# Mutations in a minibinder against 6-carboxy-5,6,7,8-tetrahydropterin synthase

The target is bacterial 6-carboxy-5,6,7,8-tetrahydropterin synthase.

Target sequence: MFTVTVRDRIMVAHSLAGEEFGPAQRLHGATYVVEAAFRGKSLDPSGVLVDIAKATSELRAVLADLDFQNLDELPAFTGRNRTTEAVAEVIGDELAARVGEGVLGNGVTSVAVTLRESDVAWVTYEAPRVLTEP

Starting binder sequence: GRNRAVEYARDQLREKWRADPTLKGLKEAFRSAVKYLMDQGVVTQEQGTALLVAFVKLRNKLPVGELHDVLMDKLAAFQ

Predicted structure:
Amino acid sequence: MFTVTVRDRIMVAHSLAGEEFGPAQRLHGATYVVEAAFRGKSLDPSGVLVDIAKATSELRAVLADLDFQNLDELPAFTGRNRTTEAVAEVIGDELAARVGEGVLGNGVTSVAVTLRESDVAWVTYEAPRVLTEP
Amino acid sequence: GRNRAVEYARDQLREKWRADPTLKGLKEAFRSAVKYLMDQGVVTQEQGTALLVAFVKLRNKLPVGELHDVLMDKLAAFQ
């Protein structure tokens, strides 16, 4: 099993519903370092799981819909609290759809997304495995 | 240096504003300016997110031309 990881960053504004969030219930900013981990067992004839340049551009394309946005206003979060977990899930599911469409080649079978708001704690969402060619 | 990076960012914001004087255009121009200054080490991550929050709050209160002028002043504060 190989994992190829690419990294990018977004800045968002959001508010979190619930008394347990205290000051975070008011609109505030967050910066997430986003790592997309593409996984698979099969390498292409050149010995590559995924083209890193393509993986990087696909990650940026998904992140562009969130970057420099107020998440409270985005349809992707309707009915959902805008937690780090929710953001990771939105990103992971969009990348998983692209994996399932074959955009990242035939060797990649799953993706996990890690969001780091700090250097001491982070959230990883493992998107549901998509069926691709063996 | 710092002053040159801020001058460049403000010049780009002004140029893009003149080319596309809409709220959508101003948002993209400001995002680019903030990211540039963060890449130059002039604006920290915390300062960058504070600028985003300020933009989100002010866009609901100000005409877009006045918003442009306020954003120009906010960037100048980093000189």

All structures and binding outcomes here are computed predictions, not measurements.

## K to W at position 27

The variant with K to W at binder position 27 is predicted to bind worse than the starting design, which remains the running best. Binder K27 only grazes target F68 and Q69, whereas tryptophan lies against both and hydrogen-bonds to the F68 backbone. However, binder T49 loses target A30 and binder L52 loses target M11, suggesting that the bulky ring shifts the interface.

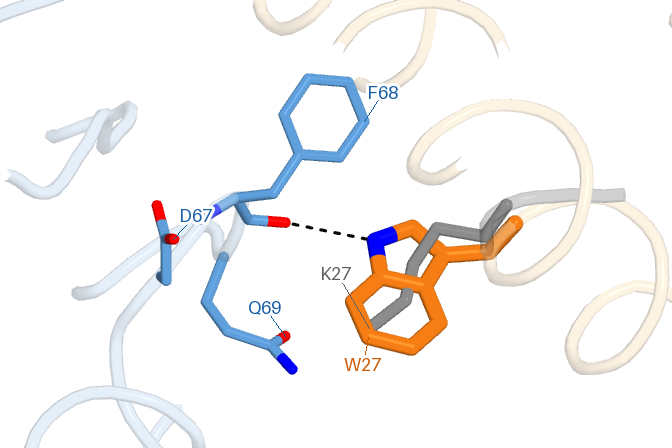
K to W at position 27 near target F68 and Q69, with the old side chain gray, the new one orange and target residues blue. Each close-up shows one of several predicted models, with close polar atoms joined by dashes; a bond that most other predictions lack is treated as absent in the text.

## K to H at position 35

Judged against the running best, this variant's modeled hold is neither firmer nor looser. Histidine removes a positive charge near target R9, hydrogen-bonds to target R9 and D67, and touches target M11. These apparently favorable contacts bring no clear gain, and the binder keeps K35.

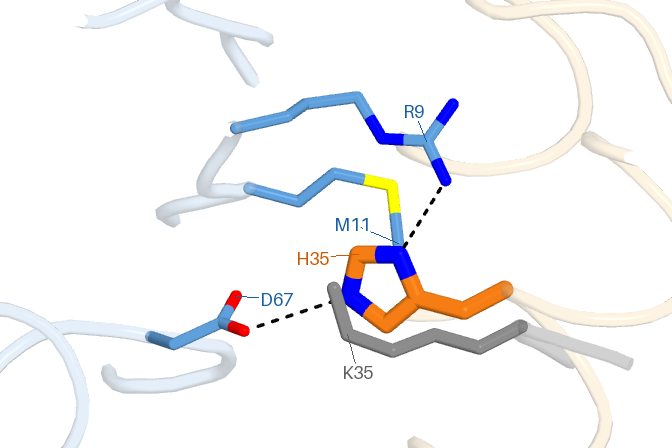
K to H at position 35, with target R9, M11 and D67.

## K to T at position 27 and V to E at position 56

With these mutations, predicted affinity falls sharply. Binder T27 has no stable contact with the target. Binder V56 rested against target L27 and N70; glutamate hydrogen-bonds to N70 but leaves L27 and approaches target E73. Repulsion between the acids is a plausible cause, although neither mutation is tested alone.

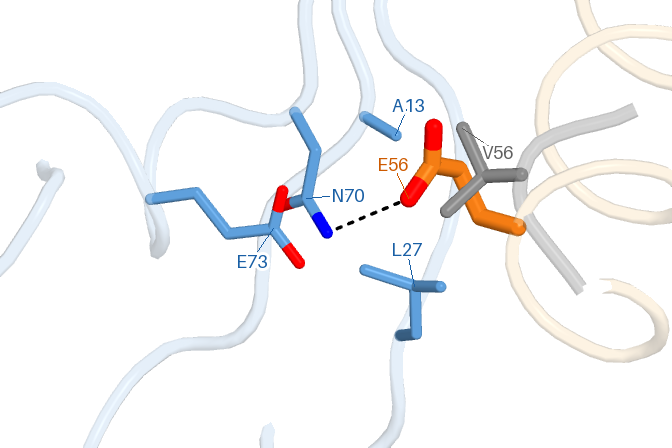
V to E at position 56, with target L27, N70 and E73.

## L to F at position 52 and V to A at position 56

If tested, this variant is expected to come out far behind the running best. Binder L52 ordinarily nestles among target M11, V12, A13 and F68, while binder V56 meets target L27 and N70. The variant cannot be placed reliably on the target, so there are no new contacts to interpret.

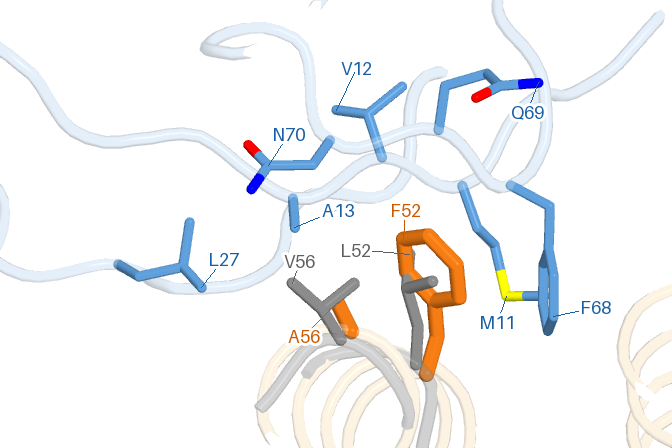
L to F at position 52 and V to A at position 56, with target M11, A13, F68 and N70.

## G to K at position 48

For this variant, computed binding shows a large loss relative to the running best. Binder G48 lies just within reach of target M11, and with lysine no dependable binding arrangement emerges. Glycine probably allows a close approach that a long, charged side chain obstructs.

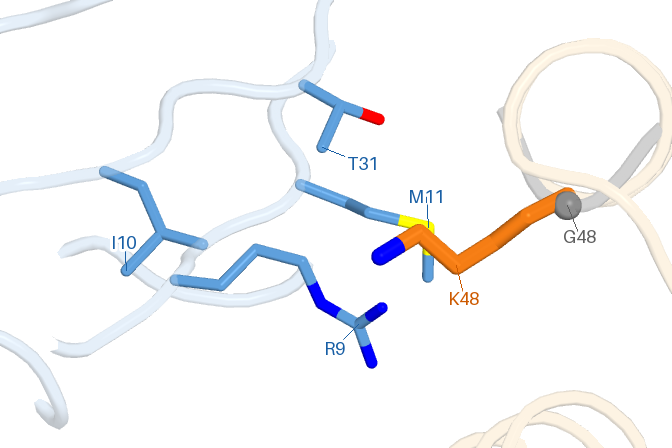
G to K at position 48, laid onto the earlier design's pose, with target R9, M11 and T31.

## R to H at position 31 and L to S at position 52

This variant is predicted to bind far worse. Binder R31 and L52 both contacted target F68, but the positions of their replacements are uncertain. Small, polar serine would cover the hydrophobic patch around target M11 and F68 poorly, though histidine may share responsibility.

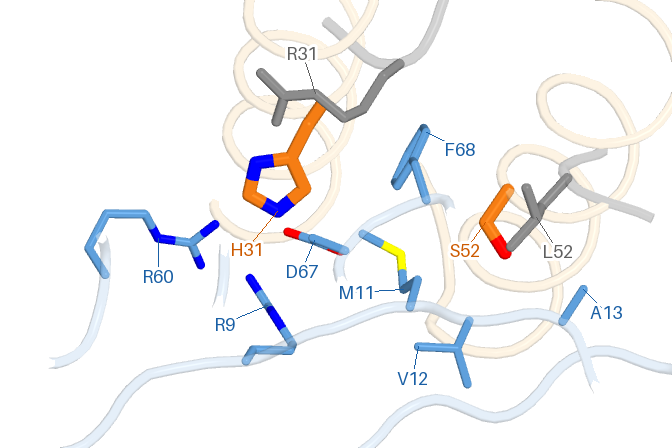
R to H at position 31 and L to S at position 52, with target M11, R60 and F68.

## M to L at position 38 and L to F at position 52

Against the running best, this variant's modeled hold is much looser. Binder M38 leaned on target M11, which leucine only skims. Binder F52 retains target V12, A13 and F68 but exchanges M11 for Q69. Both mutations thus withdraw from target M11, which may explain the loss.

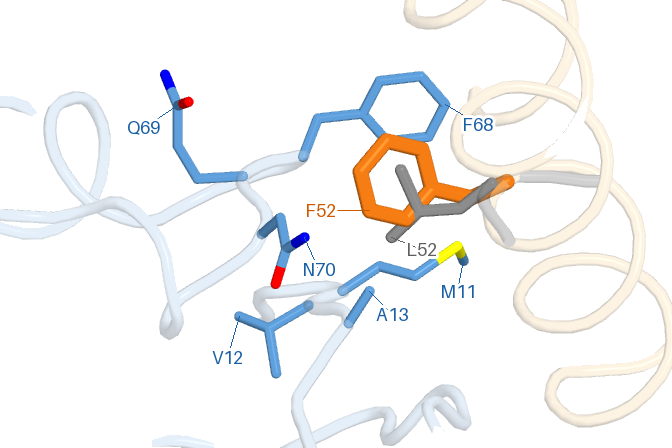
L to F at position 52, with target M11, V12, A13, F68 and Q69.

## K to Y at position 27

When tyrosine replaces this lysine, predicted affinity falls. Where binder K27 made only glancing contact, Y27 lies against target F68 and hydrogen-bonds to its backbone and to target Q69. As with tryptophan, binder L52 loses target M11, so an aromatic ring here seems to gain local contacts at the expense of the hydrophobic patch.

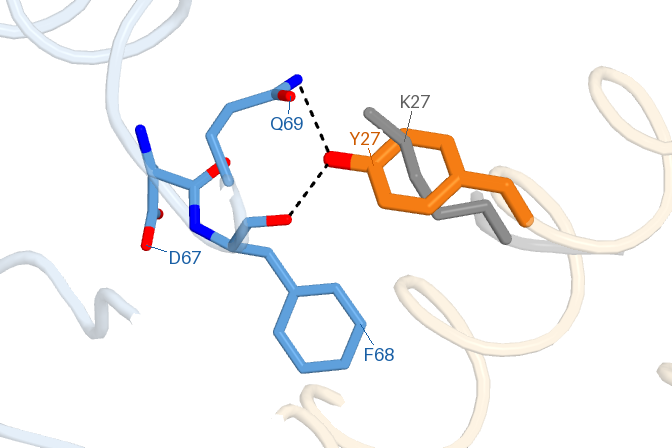
K to Y at position 27, with target D67, F68 and Q69.

## T to E at position 49

In a test, this variant is expected to finish far ahead of the starting design, and it becomes the running best. Binder E49 preserves threonine's contacts with target M11, G29 and A30 and adds hydrogen bonds to the backbone and side chain of target T31. Glutamate's length probably brings a good acceptor within reach of the donors on this strand.

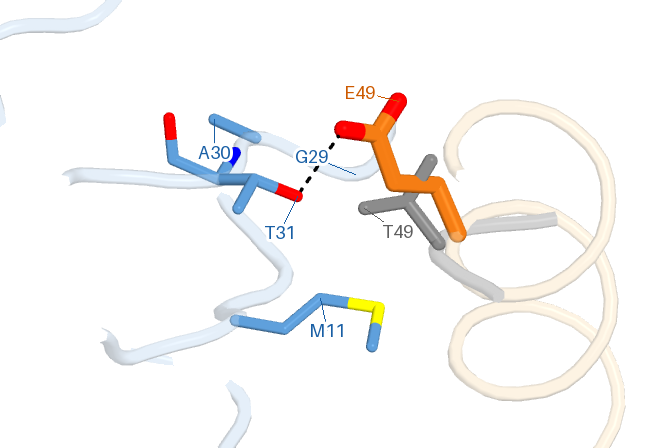
T to E at position 49, with target M11, G29, A30 and T31.

## K to R at position 27 and F to Y at position 55

Computed binding for this variant shows a gain over the running best, and both mutations are carried forward. Unlike the loosely engaged lysine, binder R27 hydrogen-bonds to the backbone of target A64 and D67 and lies along F68 and Q69. Either ring at binder position 55 merely brushes target F68. Arginine suits backbone carbonyls and looks the likelier contributor, but its effect is not isolated.

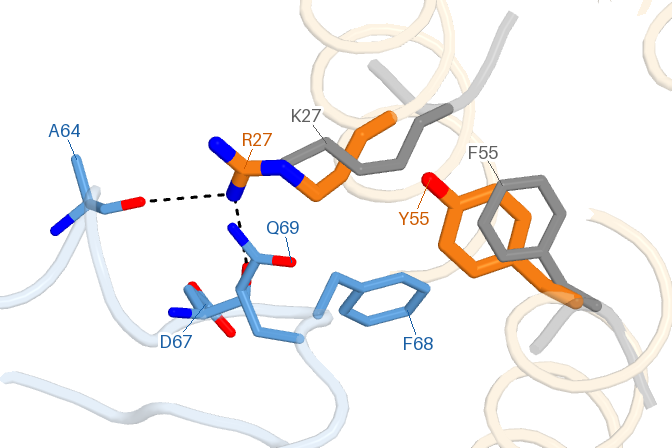
K to R at position 27 and F to Y at position 55, with target A64, D67, F68 and Q69.

## R to A at position 31 and L to V at position 52

This variant is predicted to bind better and becomes the running best. Binder A31 still touches target F68, giving up arginine's salt bridge to target D67 but also its proximity to the positively charged target R60. Binder V52 retains leucine's partners, and binder K35 now settles against target R9 and M11. Reduced repulsion, a closer fit of smaller side chains, or both could account for the gain.

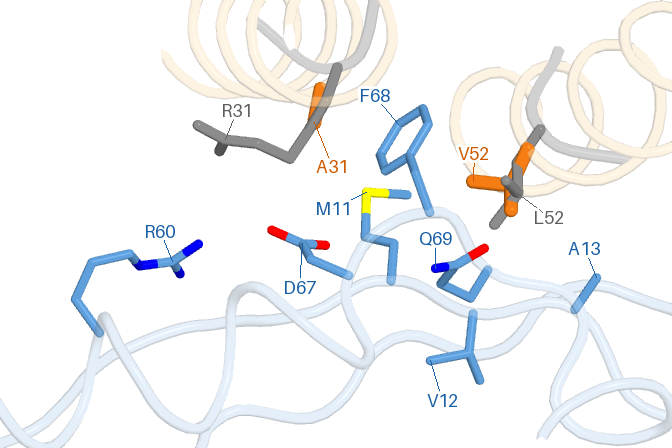
R to A at position 31 and L to V at position 52, with target M11, R60, D67 and F68.

## A to R at position 31 and R to D at position 59

Compared with the running best, this variant has a looser predicted hold. Binder R31 regains its salt bridge to target D67 but again approaches target R60, while binder R27 loses its backbone hydrogen bonds. Binder D59 forfeits arginine's hydrogen bond to target Q69 and salt bridge to target E73. Either mutation could worsen the match of charges.

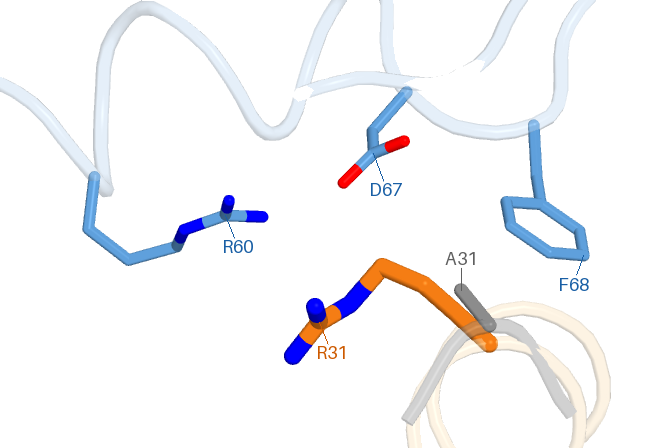
A to R at position 31, with target R60, D67 and F68.

## F to R at position 30 and K to T at position 57

These mutations make the binder's computed affinity fall steeply. Binder R30 contacts target F68 as phenylalanine did, and binder position 57 stays marginal to target L27. Binder V56 loses target A13, but the contacts hardly explain so large a drop. Arginine may be a poor substitute in a hydrophobic setting.

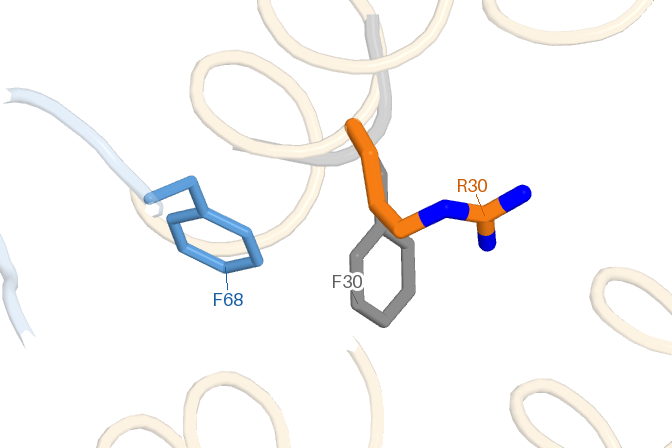
F to R at position 30, with target F68.

## R to M at position 27 and N to S at position 60

If tested, this variant is expected to come out level with the running best, which is retained. Binder M27 keeps only target F68 among arginine's partners, and binder S60 loses asparagine's hydrogen bond to target E73. The lost bonds appear dispensable, or are offset as binder Y55 closes on target F68. This cautions against crediting the earlier gain to the hydrogen bonds of binder R27.

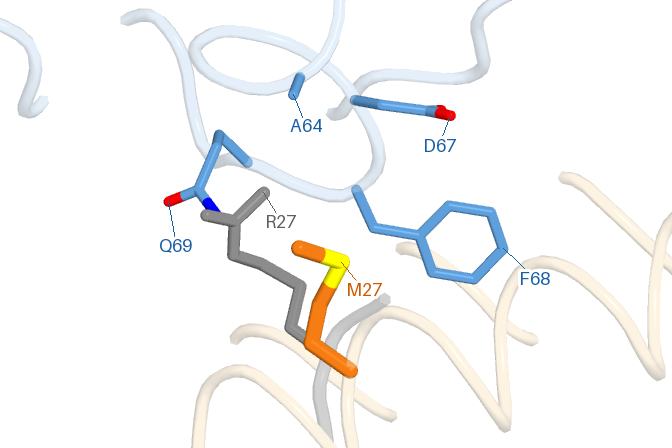
R to M at position 27, with target A64, D67, F68 and Q69.

## Q to L at position 45 and R to Y at position 59

In predicted binding, the result is parity with the running best, and neither mutation is kept. Binder L45 meets target T31 as glutamine did. Binder Y59 replaces the salt bridge to target E73 with a hydrogen bond and leaves target Q69, while binder N60 loses its bond to E73. A positive charge at position 59 therefore seems optional.

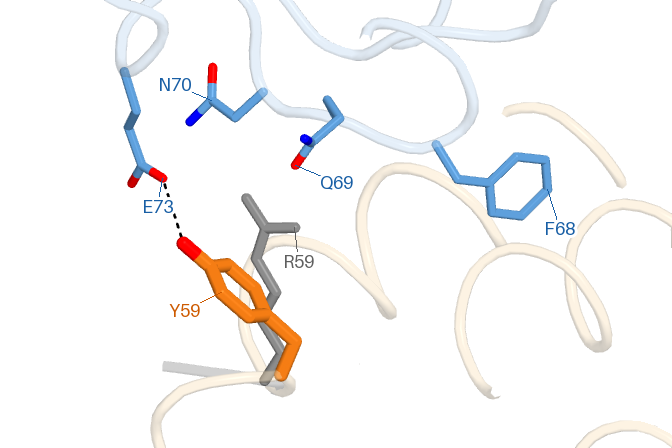
R to Y at position 59, with target Q69, N70 and E73.

## R to Y at position 27 and V to F at position 53

This variant is predicted to bind much worse. Binder Y27 touches target F68 without arginine's backbone hydrogen bonds, and binder F53 meets target L27 where valine met target H28. Binder K35 also loses target M11, and binder V52 loses target A13. Either ring, or both, may prop the surfaces apart.

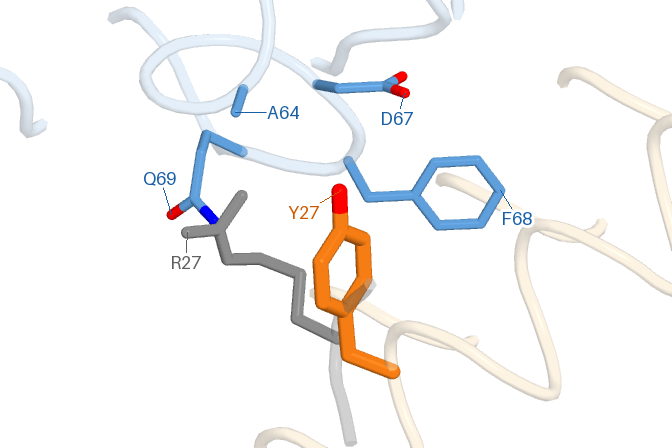
R to Y at position 27, with target A64, D67, F68 and Q69.

## Y to F at position 55 and L to V at position 71

This variant's modeled hold is about as firm as that of the running best, which stands. Binder position 55 still only grazes target F68, and position 71 has no lasting target contact with either side chain. The tyrosine hydroxyl appears to contribute little.

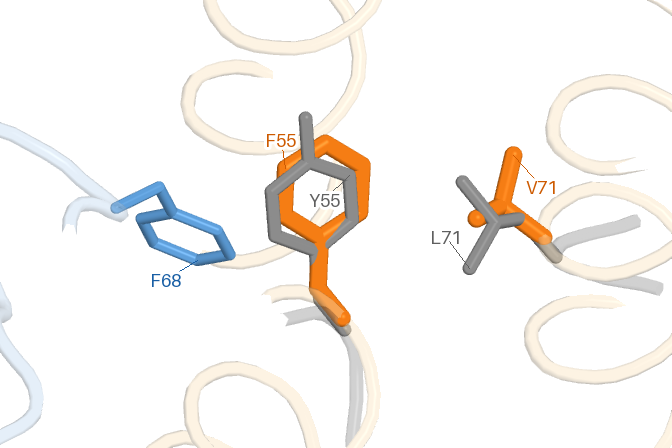
Y to F at position 55 and L to V at position 71, with target F68.

## M to I at position 72

With isoleucine in place of this methionine, predicted affinity holds steady, and the mutation is not adopted. Neither residue, in the binder's fourth helix, engages the target consistently, which probably explains the tolerance.

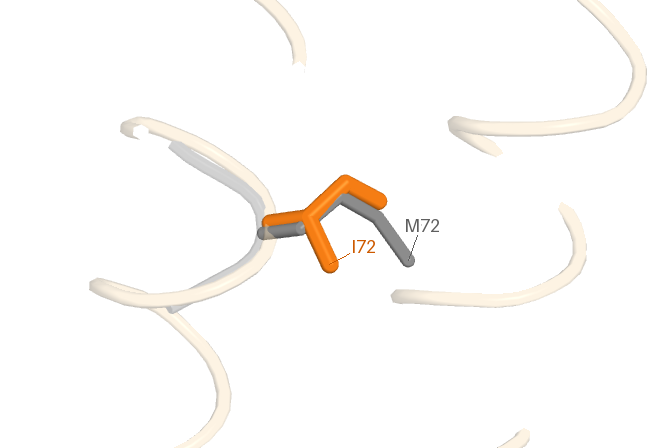
M to I at position 72, with no target residue near enough to be drawn.

## V to A at position 56

Put to a test, this variant is expected to draw level with the running best, so valine stays. Binder V56 rests against target A13, Q69 and N70; alanine scarcely reaches A13 and N70, while binder V53 picks up target L27. This tolerance points to F52 as the likelier cause of the earlier loss with binder F52 and A56, although the surrounding sequence differs.

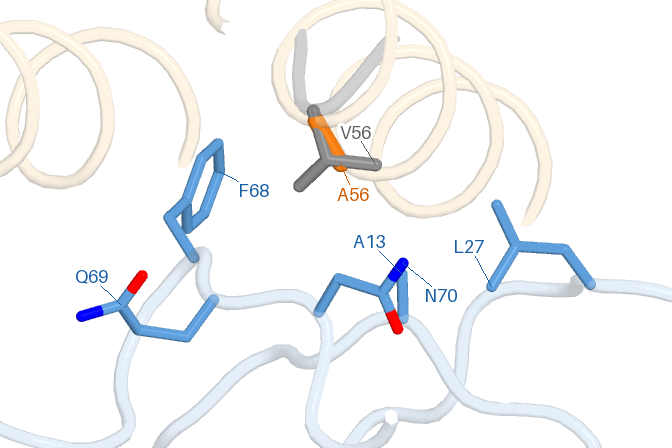
V to A at position 56, with target A13, L27, Q69 and N70.

## The best design and what the target favors

The best design combines K to R at position 27, R to A at position 31, T to E at position 49, L to V at position 52 and F to Y at position 55. It is predicted to bind far better than the start, with a confidently modeled interface.

Final binder sequence: GRNRAVEYARDQLREKWRADPTLKGLREAFASAVKYLMDQGVVTQEQGEALVVAYVKLRNKLPVGELHDVLMDKLAAFQ

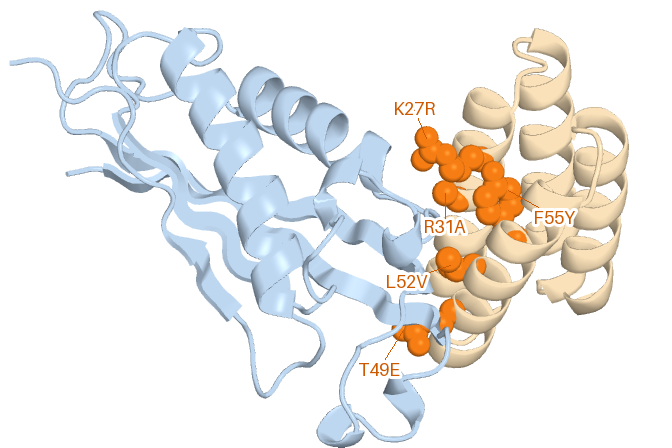
The final complex, with the target pale blue, the binder pale orange and side chains that differ from the start as orange spheres.

The predictions favor a compact hydrophobic center built from the binder's second and third helices. Binder F30, A31 and V34 gather around target F68, binder M38 covers target M11, and binder V53 meets target H28. At binder position 52, a modest aliphatic residue such as valine suits the patch formed by target M11, V12, A13 and F68.

Around this center, the clearest preference is for glutamate at binder position 49, hydrogen-bonded to target T31. Binder D39 pairs with target R9, and binder K35 with target D67. Position 59 appears to suit a hydrogen-bond donor facing target E73, and position 27 a long, flexible side chain such as arginine or methionine. Binder positions 45, 55, 60, 71 and 72 tolerate the substitutions tried, and position 56 accepts alanine.

The predictions disfavor aromatic rings at binder position 27 and lysine in place of G48. On the less certain evidence of paired mutations, they also argue against phenylalanine or serine at 52, phenylalanine at 53, arginine at 30 or 31, and acidic residues at 56 or 59, near target E73.